# Nanobody substitutions against a bacterial DNA repair methyltransferase

A lone tryptophan, with a leucine and a methionine for company, marks the helical part of this site on bacterial methylated-DNA–[protein]-cysteine S-methyltransferase. The binder is a 118-residue nanobody. Nothing here is measured: both structures and outcomes are computed predictions.

Target sequence: MNFKEKVIKIVKAIPKGKVLSYGQVASLAGFPRGARHVGGVLMTESEKFKLPWHRVINAQGGLSTYRLGFASLQKRKLQKEGLKFNQKEKIKLKEYTWEPSASFLTKIGFSDEEALKELERQNT

Starting nanobody: QVQLQESGGGLVQAGGSLRLSCAASGTNFRFFIMGWYRQAPGKERELVAGIMSRGTALYADSVKSRFTISRDNAKNTVYLQMNSLKPEDTAVYYCAALRLGPDQEEYWGQGTQVTVSS

Predicted complex (target, then binder):
């Protein structure tokens, strides 16, 4: 499974009420420095695969489309799913970050050791 | 470097039509949400229409059914067909390109004037 296929699978699996950052998706997909590539996959594949791209945000808890009218759509979708924005239009990333199960991590190509390390990271 | 150039603006009578074009250079167009924005004197810039890479479009309520956004990814060009123009549509129209990603990556054209006379 290549990077694009992993990104699609990861983003499709983000539950309602949860988010990941672009960097978190990239790390889970096996290319930790690939946050910009995640954005590219979402641009080209979201319509085709009906991906919940609105659940992917920047590492500061903000929307990448903040100043454009598409930001109001993304914000509205997240609010409808229960996320709360502060006065600076940010969400508390730690409160809403999705923590994938060991079973899911294995499905996207984690070894047992890699999955344990990720689960340990989730508990800190 | 990404550059956007609008064309097709001008003076038109109310009820008339115009077609705006925006050509992009310096990038692969398919990686961008494209949008048309407008700014009338003394007002804030507002979204008119946006279009995702594969053609999913969004419109401001004030232009629904009158304006149509489209894109040609092979030509790196986005279009705005404006029909049934009203004096209230008078503004500078800007093309914009937005990339989803970890940074707020956006690019703007210099704008083209649209003037609708009564």
């Amino acid at each position: 499974m290549n990077f694009k296929e992993k990104v699609i699978k990861i983003v499709k699996a983000i539950p309602k009420g949860k988010v990941l950052s672009y960097g978190q998706v990239a790390s889970l997909a096996g290319f930790p420095r690939g946050a910009r590539h995640v954005g590219g996959v979402l641009m080209t594949e979201s319509e085709k695969f009906k991906l919940p791209w609105h659940r992917v945000i920047n590492a500061q808890g903000g929307l990448s489309t903040y100043r454009l009218g598409f930001a109001s759509l993304q914000k509205r979708k997240l609010q409808k799913e229960g996320l709360k924005f502060n006065q600076k239009e940010k969400i508390k990333l730690k409160e809403y970050t999705w923590e994938p199960s060991a079973s899911f991590l294995t499905k996207i190509g984690f070894s047992d050791e890699e999955a344990l390390k990720e689960l340990e990271r989730q508990n800190t | 470097q990404v550059q956007l150039q609008e064309s097709g603006g001008g003076l038109v009578q109310a009820g008339g039509s115009l077609r705006l074009s925006c050509a992009a250079s310096g990038t692969n167009f398919r990686f961008f949400i494209m949008g048309w924005y407008r700014q009338a004197p003394g007002k804030e810039r507002e979204l008119v229409a946006g279009i995702m890479s594969r053609g999913t479009a969004l419109y401001a309520d004030s232009v629904k059914s009158r304006f149509t956004i489209s894109r040609d990814n092979a030509k790196n060009t986005v279009y705005l067909q404006m029909n049934s123009l009203k004096p209230e549509d008078t503004a500078v129209y800007y093309c914009a390109a937005l990339r989803l990603g970890p940074d707020q990556e956006e690019y703007w054209g210099q704008g083209t004037q649209v003037t609708v006379s009564s």

Each design is built on and compared with the reference, the best nanobody so far. Residues belong to the nanobody unless marked as the target's, and CDR1 to CDR3 are its binding loops.

## Design 1

Would Met52Glu + Leu58Met be predicted to bind less well than the reference?

Result: Yes, weaker binding is predicted. Both original CDR2 residues lie against target Phe70, and Met52 also meets target Glu47. The variant cannot be placed reliably, so repulsion between the two glutamates is only a plausible explanation.

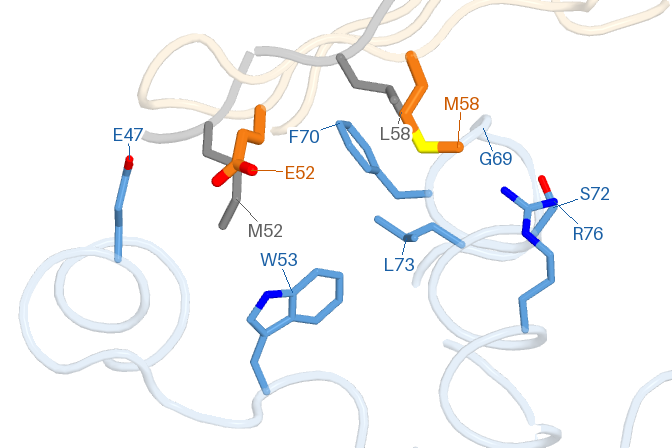
Met52Glu + Leu58Met near target Glu47 and Phe70, with old side chains gray, new ones orange and target residues blue. Here and below, any dashes link polar atoms that lie close in one sampled model; the text follows the consensus of the predictions, so the two can differ.

## Design 2

What does Arg30Tyr + Leu100Ser + Pro102Asn do to predicted affinity?

Result: It sharply reduces predicted affinity. In the reference, Arg30 touches target Thr44, Leu100 nestles against target Leu42, Met43 and Trp53, and Pro102 rests on target Tyr22, Ala35 and Arg36. Small polar replacements probably forfeit CDR3 packing, though the new arrangement is uncertain.

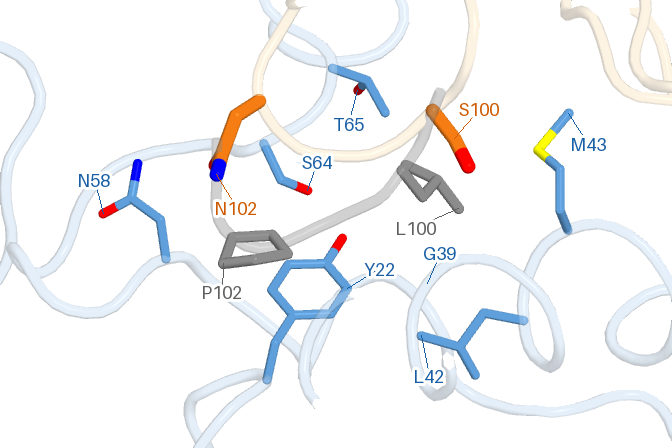
Leu100Ser + Pro102Asn near target Tyr22, Leu42 and Met43.

## Design 3

Would you expect Arg54Gly + Thr56Lys to destabilise the complex?

Result: No, predicted stability stays about the same. CDR2 gives up a salt bridge to target Glu45 and hydrogen bonds to target Thr44 and Glu47, while Lys56 only grazes target Phe70 and Leu73. Those polar links may add little, or new packing between Met52 and target Trp53 may compensate. The reference is unchanged.

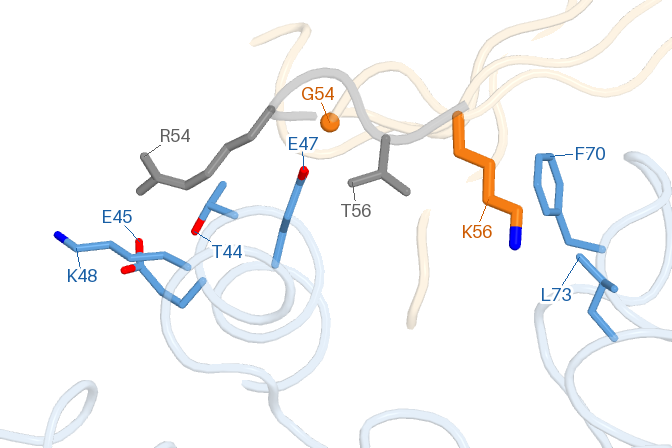
Arg54Gly + Thr56Lys near target Glu45, Glu47 and Phe70.

## Design 4

Would Phe31Asn + Leu100Gly tighten or loosen the predicted grip on the target?

Result: The modelled grip loosens greatly. Phe31 in CDR1 covers target Gly40 and Thr44, while Leu100 occupies the patch around target Trp53. No dependable pose emerges, but losing two hydrophobic side chains is the likely cost.

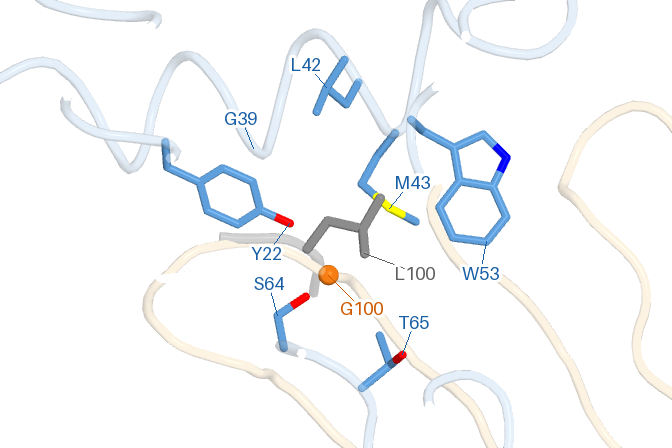
Leu100Gly near target Leu42, Met43 and Trp53.

## Design 5

Would weaker binding be expected from Gly50Ser + Leu98Met + Leu100Tyr?

Result: No, better binding is predicted, and this becomes the reference. Where Gly50 makes scant contact, Ser50 hydrogen-bonds to the backbone of target Leu68. Met98 keeps contact with that leucine and exchanges target Thr65 for Arg67. Tyr100 retains Leu100's partners and adds target Gly39 and Thr65, suggesting that its ring fills the patch more fully. Any of the three could contribute.

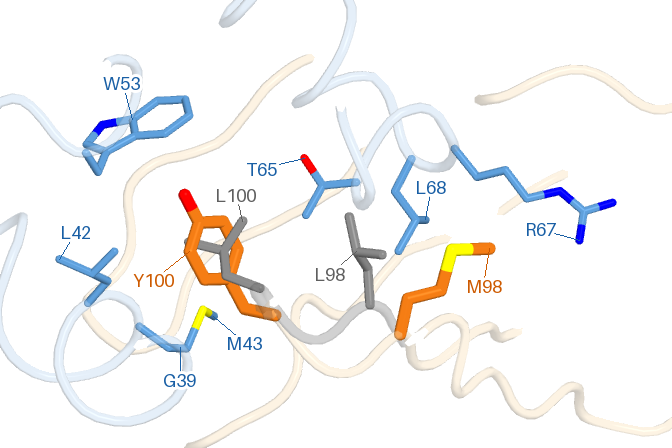
Leu98Met + Leu100Tyr near target Gly39, Trp53 and Leu68.

## Design 6

What happens to computed affinity with Leu58Arg + Glu105Phe?

Result: Predicted affinity falls steeply. Leu58 lies on target Gly69 and Phe70, and Glu105 forms a salt bridge with target Arg36. The variant's placement is unreliable, but adding charge at a nonpolar contact and removing it from an ion pair could both hurt.

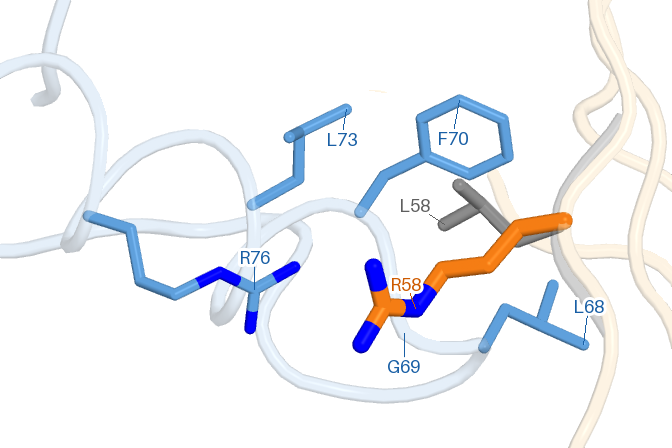
Leu58Arg, overlaid on the reference pose, near target Gly69 and Phe70.

## Design 7

Would you expect Ala96Asn + Arg99Asn to destabilise the complex?

Result: Yes, strong destabilisation is predicted. Ala96 just brushes target Leu68, and Arg99 leans on target Arg36 despite their like charges. These contacts do not readily explain so large a loss, and the variant has no trustworthy pose.

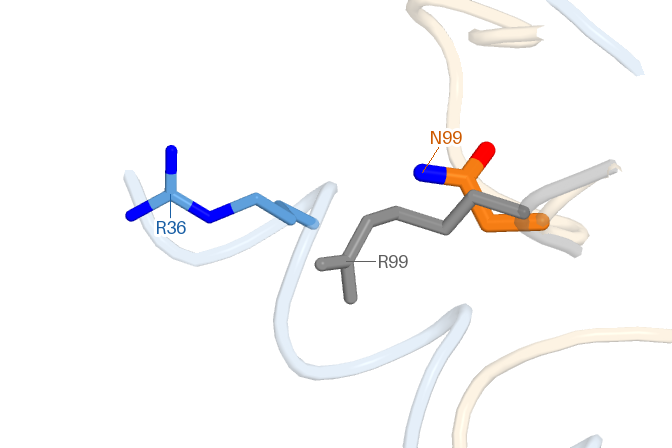
Arg99Asn beside target Arg36.

## Design 8

Would Arg30Lys + Ile33Leu tighten or loosen the modelled grip?

Result: It is predicted to tighten, and both CDR1 substitutions carry forward. Lys30 touches target Thr44 as arginine does. Leu33 keeps target Met43 and Phe70 but lacks isoleucine's contact with target Leu68. The contacts leave the gain unexplained.

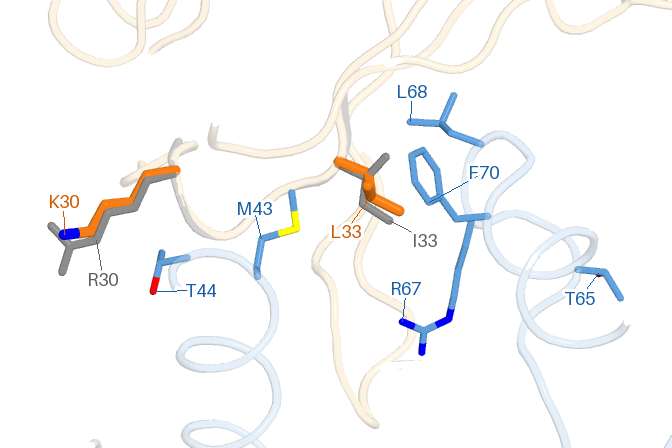
Arg30Lys + Ile33Leu near target Met43, Thr44 and Phe70.

## Design 9

Would Ser50Thr + Arg54Gly + Leu58Gly be expected to bind less well than the reference?

Result: Yes, much weaker binding is predicted. Thr50 meets target Phe70 instead of hydrogen-bonding to target Leu68, Gly54 keeps only a backbone bond to target Glu47, and Gly58 loses leucine's packing. The nanobody shifts, shedding CDR1 contacts. Since design 3 tolerates Arg54Gly, the other two substitutions are likelier causes.

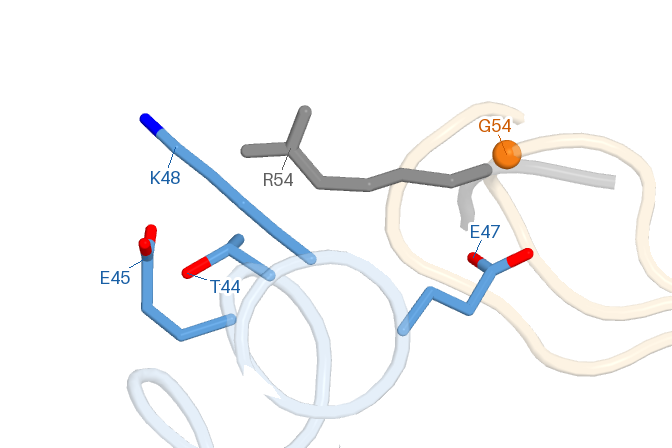
Arg54Gly near target Thr44, Glu45, Glu47 and Lys48.

## Design 10

What does Phe31Leu + Gly55Pro do to computed affinity?

Result: It raises predicted affinity, giving a new reference. Leu31 stays on target Gly40 but releases target Thr44. Pro55 presses against target Glu47, replacing glycine's backbone hydrogen bond. Ser53 also settles against that glutamate, and Met52 trades it for target Trp53. Better CDR2 packing may outweigh the lost contacts, though neither substitution is tested alone.

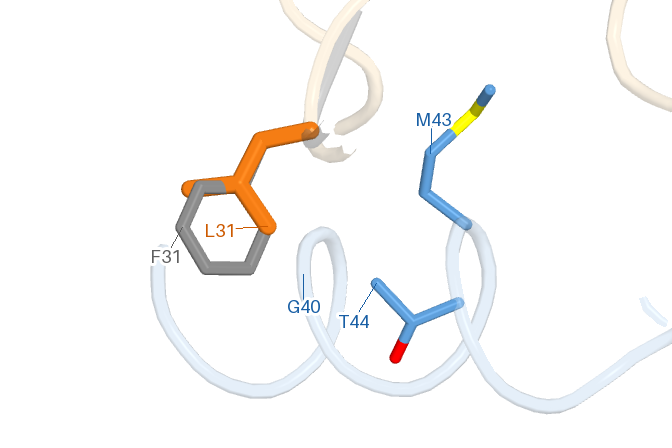
Phe31Leu near target Gly40, Met43 and Thr44.

## Design 11

Would you expect Thr56Glu + Gly101His to destabilise the complex?

Result: Yes, the modelled complex is far less stable. Glu56 exchanges threonine's contact with target Phe70 for target Trp53 and a salt bridge to target Lys77. His101 presses on target Tyr22 and Gly39, which glycine only skims, while Pro102 and Tyr100 respectively lose those partners. Histidine may be crowding its neighbours out.

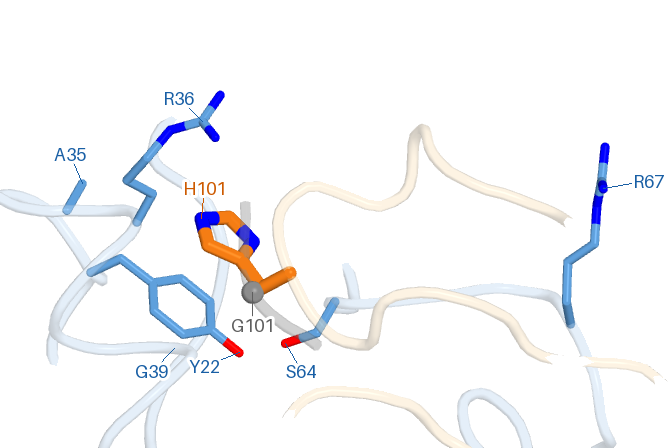
Gly101His near target Tyr22, Arg36 and Gly39.

## Design 12

Would Pro102Leu + Glu106Val tighten or loosen the modelled grip?

Result: A much looser grip is predicted. Leu102 keeps target Arg36 but loses proline's contacts with target Tyr22 and Ala35, and the salt bridge from Glu105 to target Arg36 disappears. Position 106 hardly engages in either design, so losing proline's loop-shaping ring seems the likelier cause.

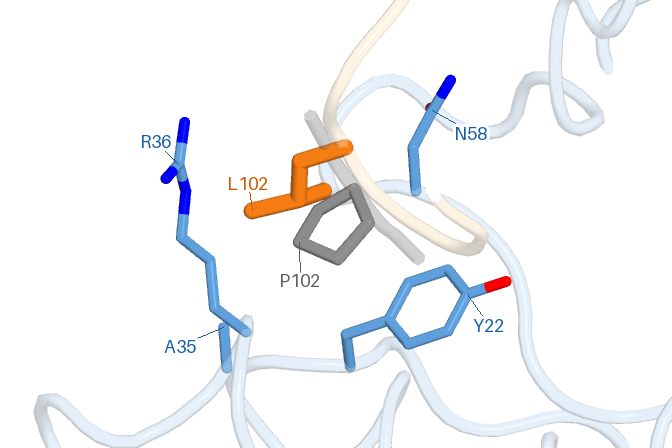
Pro102Leu near target Tyr22, Ala35 and Arg36.

## Design 13

Would weaker binding be predicted for Lys30Asn + Leu33Arg + Leu58Ile?

Result: Yes, far weaker binding is expected. Asn30 largely lets go of target Thr44. Arg33 and Ile58 keep the leucines' partners and add target Thr65 and Leu73, respectively. Arginine's charge, however, sits against nonpolar target Met43 and Phe70, which may cost more than the added contacts return.

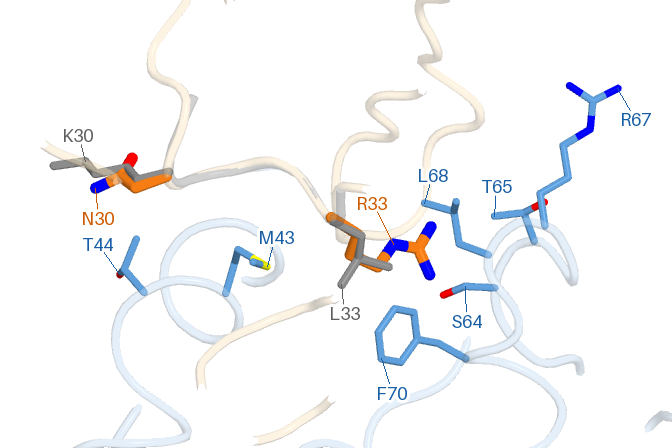
Lys30Asn + Leu33Arg near target Met43, Thr44 and Phe70.

## Design 14

How does Leu58Asn + Tyr100Trp affect predicted affinity?

Result: Computed affinity drops sharply. Asn58 hydrogen-bonds to the backbone of target Leu68 but leaves target Phe70. Trp100 keeps tyrosine's partners, reaches target Thr65 and hydrogen-bonds to target Tyr22. Extra contacts do not ensure a gain: the lost hydrophobic packing or an oversized ring may be responsible.

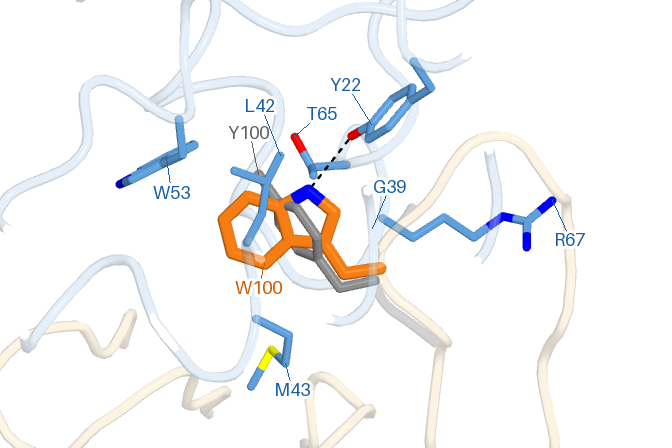
Tyr100Trp near target Tyr22, Trp53 and Thr65.

## Design 15

Would you expect Lys30Ser + Leu58Ile + Tyr100Leu to destabilise the complex?

Result: Yes, lower stability is predicted. Ser30 scarcely reaches target Thr44, and Ile58 again adds target Leu73. Leu100 holds target Leu42 and Met43 but misses tyrosine's other partners, target Gly39 and Trp53. This agrees with design 5 in suggesting that tyrosine covers the patch better.

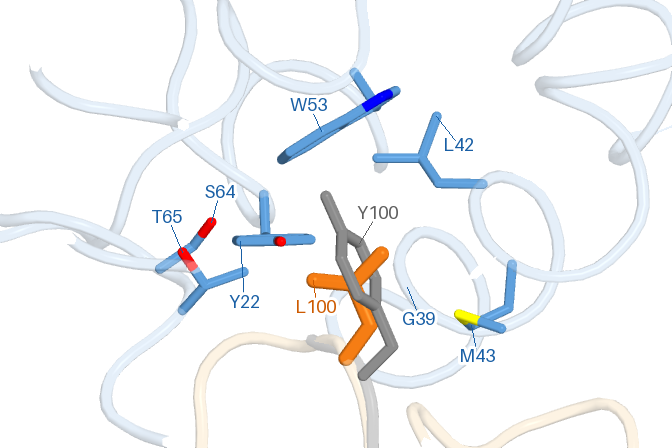
Tyr100Leu near target Gly39, Leu42, Met43 and Trp53.

## What the target wants

Design 10 is the best overall, with far better predicted binding than the start. It carries Arg30Lys + Phe31Leu + Ile33Leu + Gly50Ser + Gly55Pro + Leu98Met + Leu100Tyr.

Final nanobody: QVQLQESGGGLVQAGGSLRLSCAASGTNFKLFLMGWYRQAPGKERELVASIMSRPTALYADSVKSRFTISRDNAKNTVYLQMNSLKPEDTAVYYCAAMRYGPDQEEYWGQGTQVTVSS

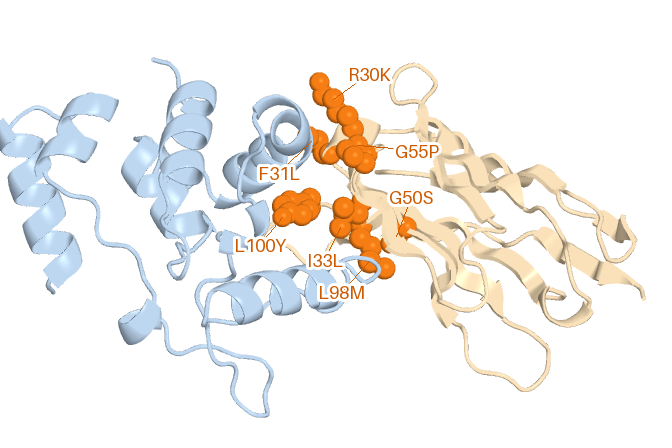
The final complex, with the target pale blue, the nanobody pale orange and side chains that differ from the start as orange spheres.

Because substitutions always come in groups, individual preferences are inferences. In CDR3, the predictions favor tyrosine at 100 against target Gly39, Leu42, Met43 and Trp53, followed by a small Gly101 and a rigid Pro102. Target Arg36 is met by the acidic Asp103 and Glu105, with Arg99 lying alongside.

Around target Met43 and Phe70, they favor nonpolar side chains: Leu33, Met52 and Leu58. Target Leu68 takes a backbone hydrogen bond from Ser50 and packing from Met98 and framework residues Tyr37 and Leu47. Lys30, Leu31 and Pro55 meet target Thr44, Gly40 and Glu47, respectively, whereas Arg54 appears dispensable.

The predictions argue against charge at 33, 52 or 58, very small residues or tryptophan at 100, bulk at 101, and replacing Pro102. Leu58 also seems best kept, since every design that alters it fares worse.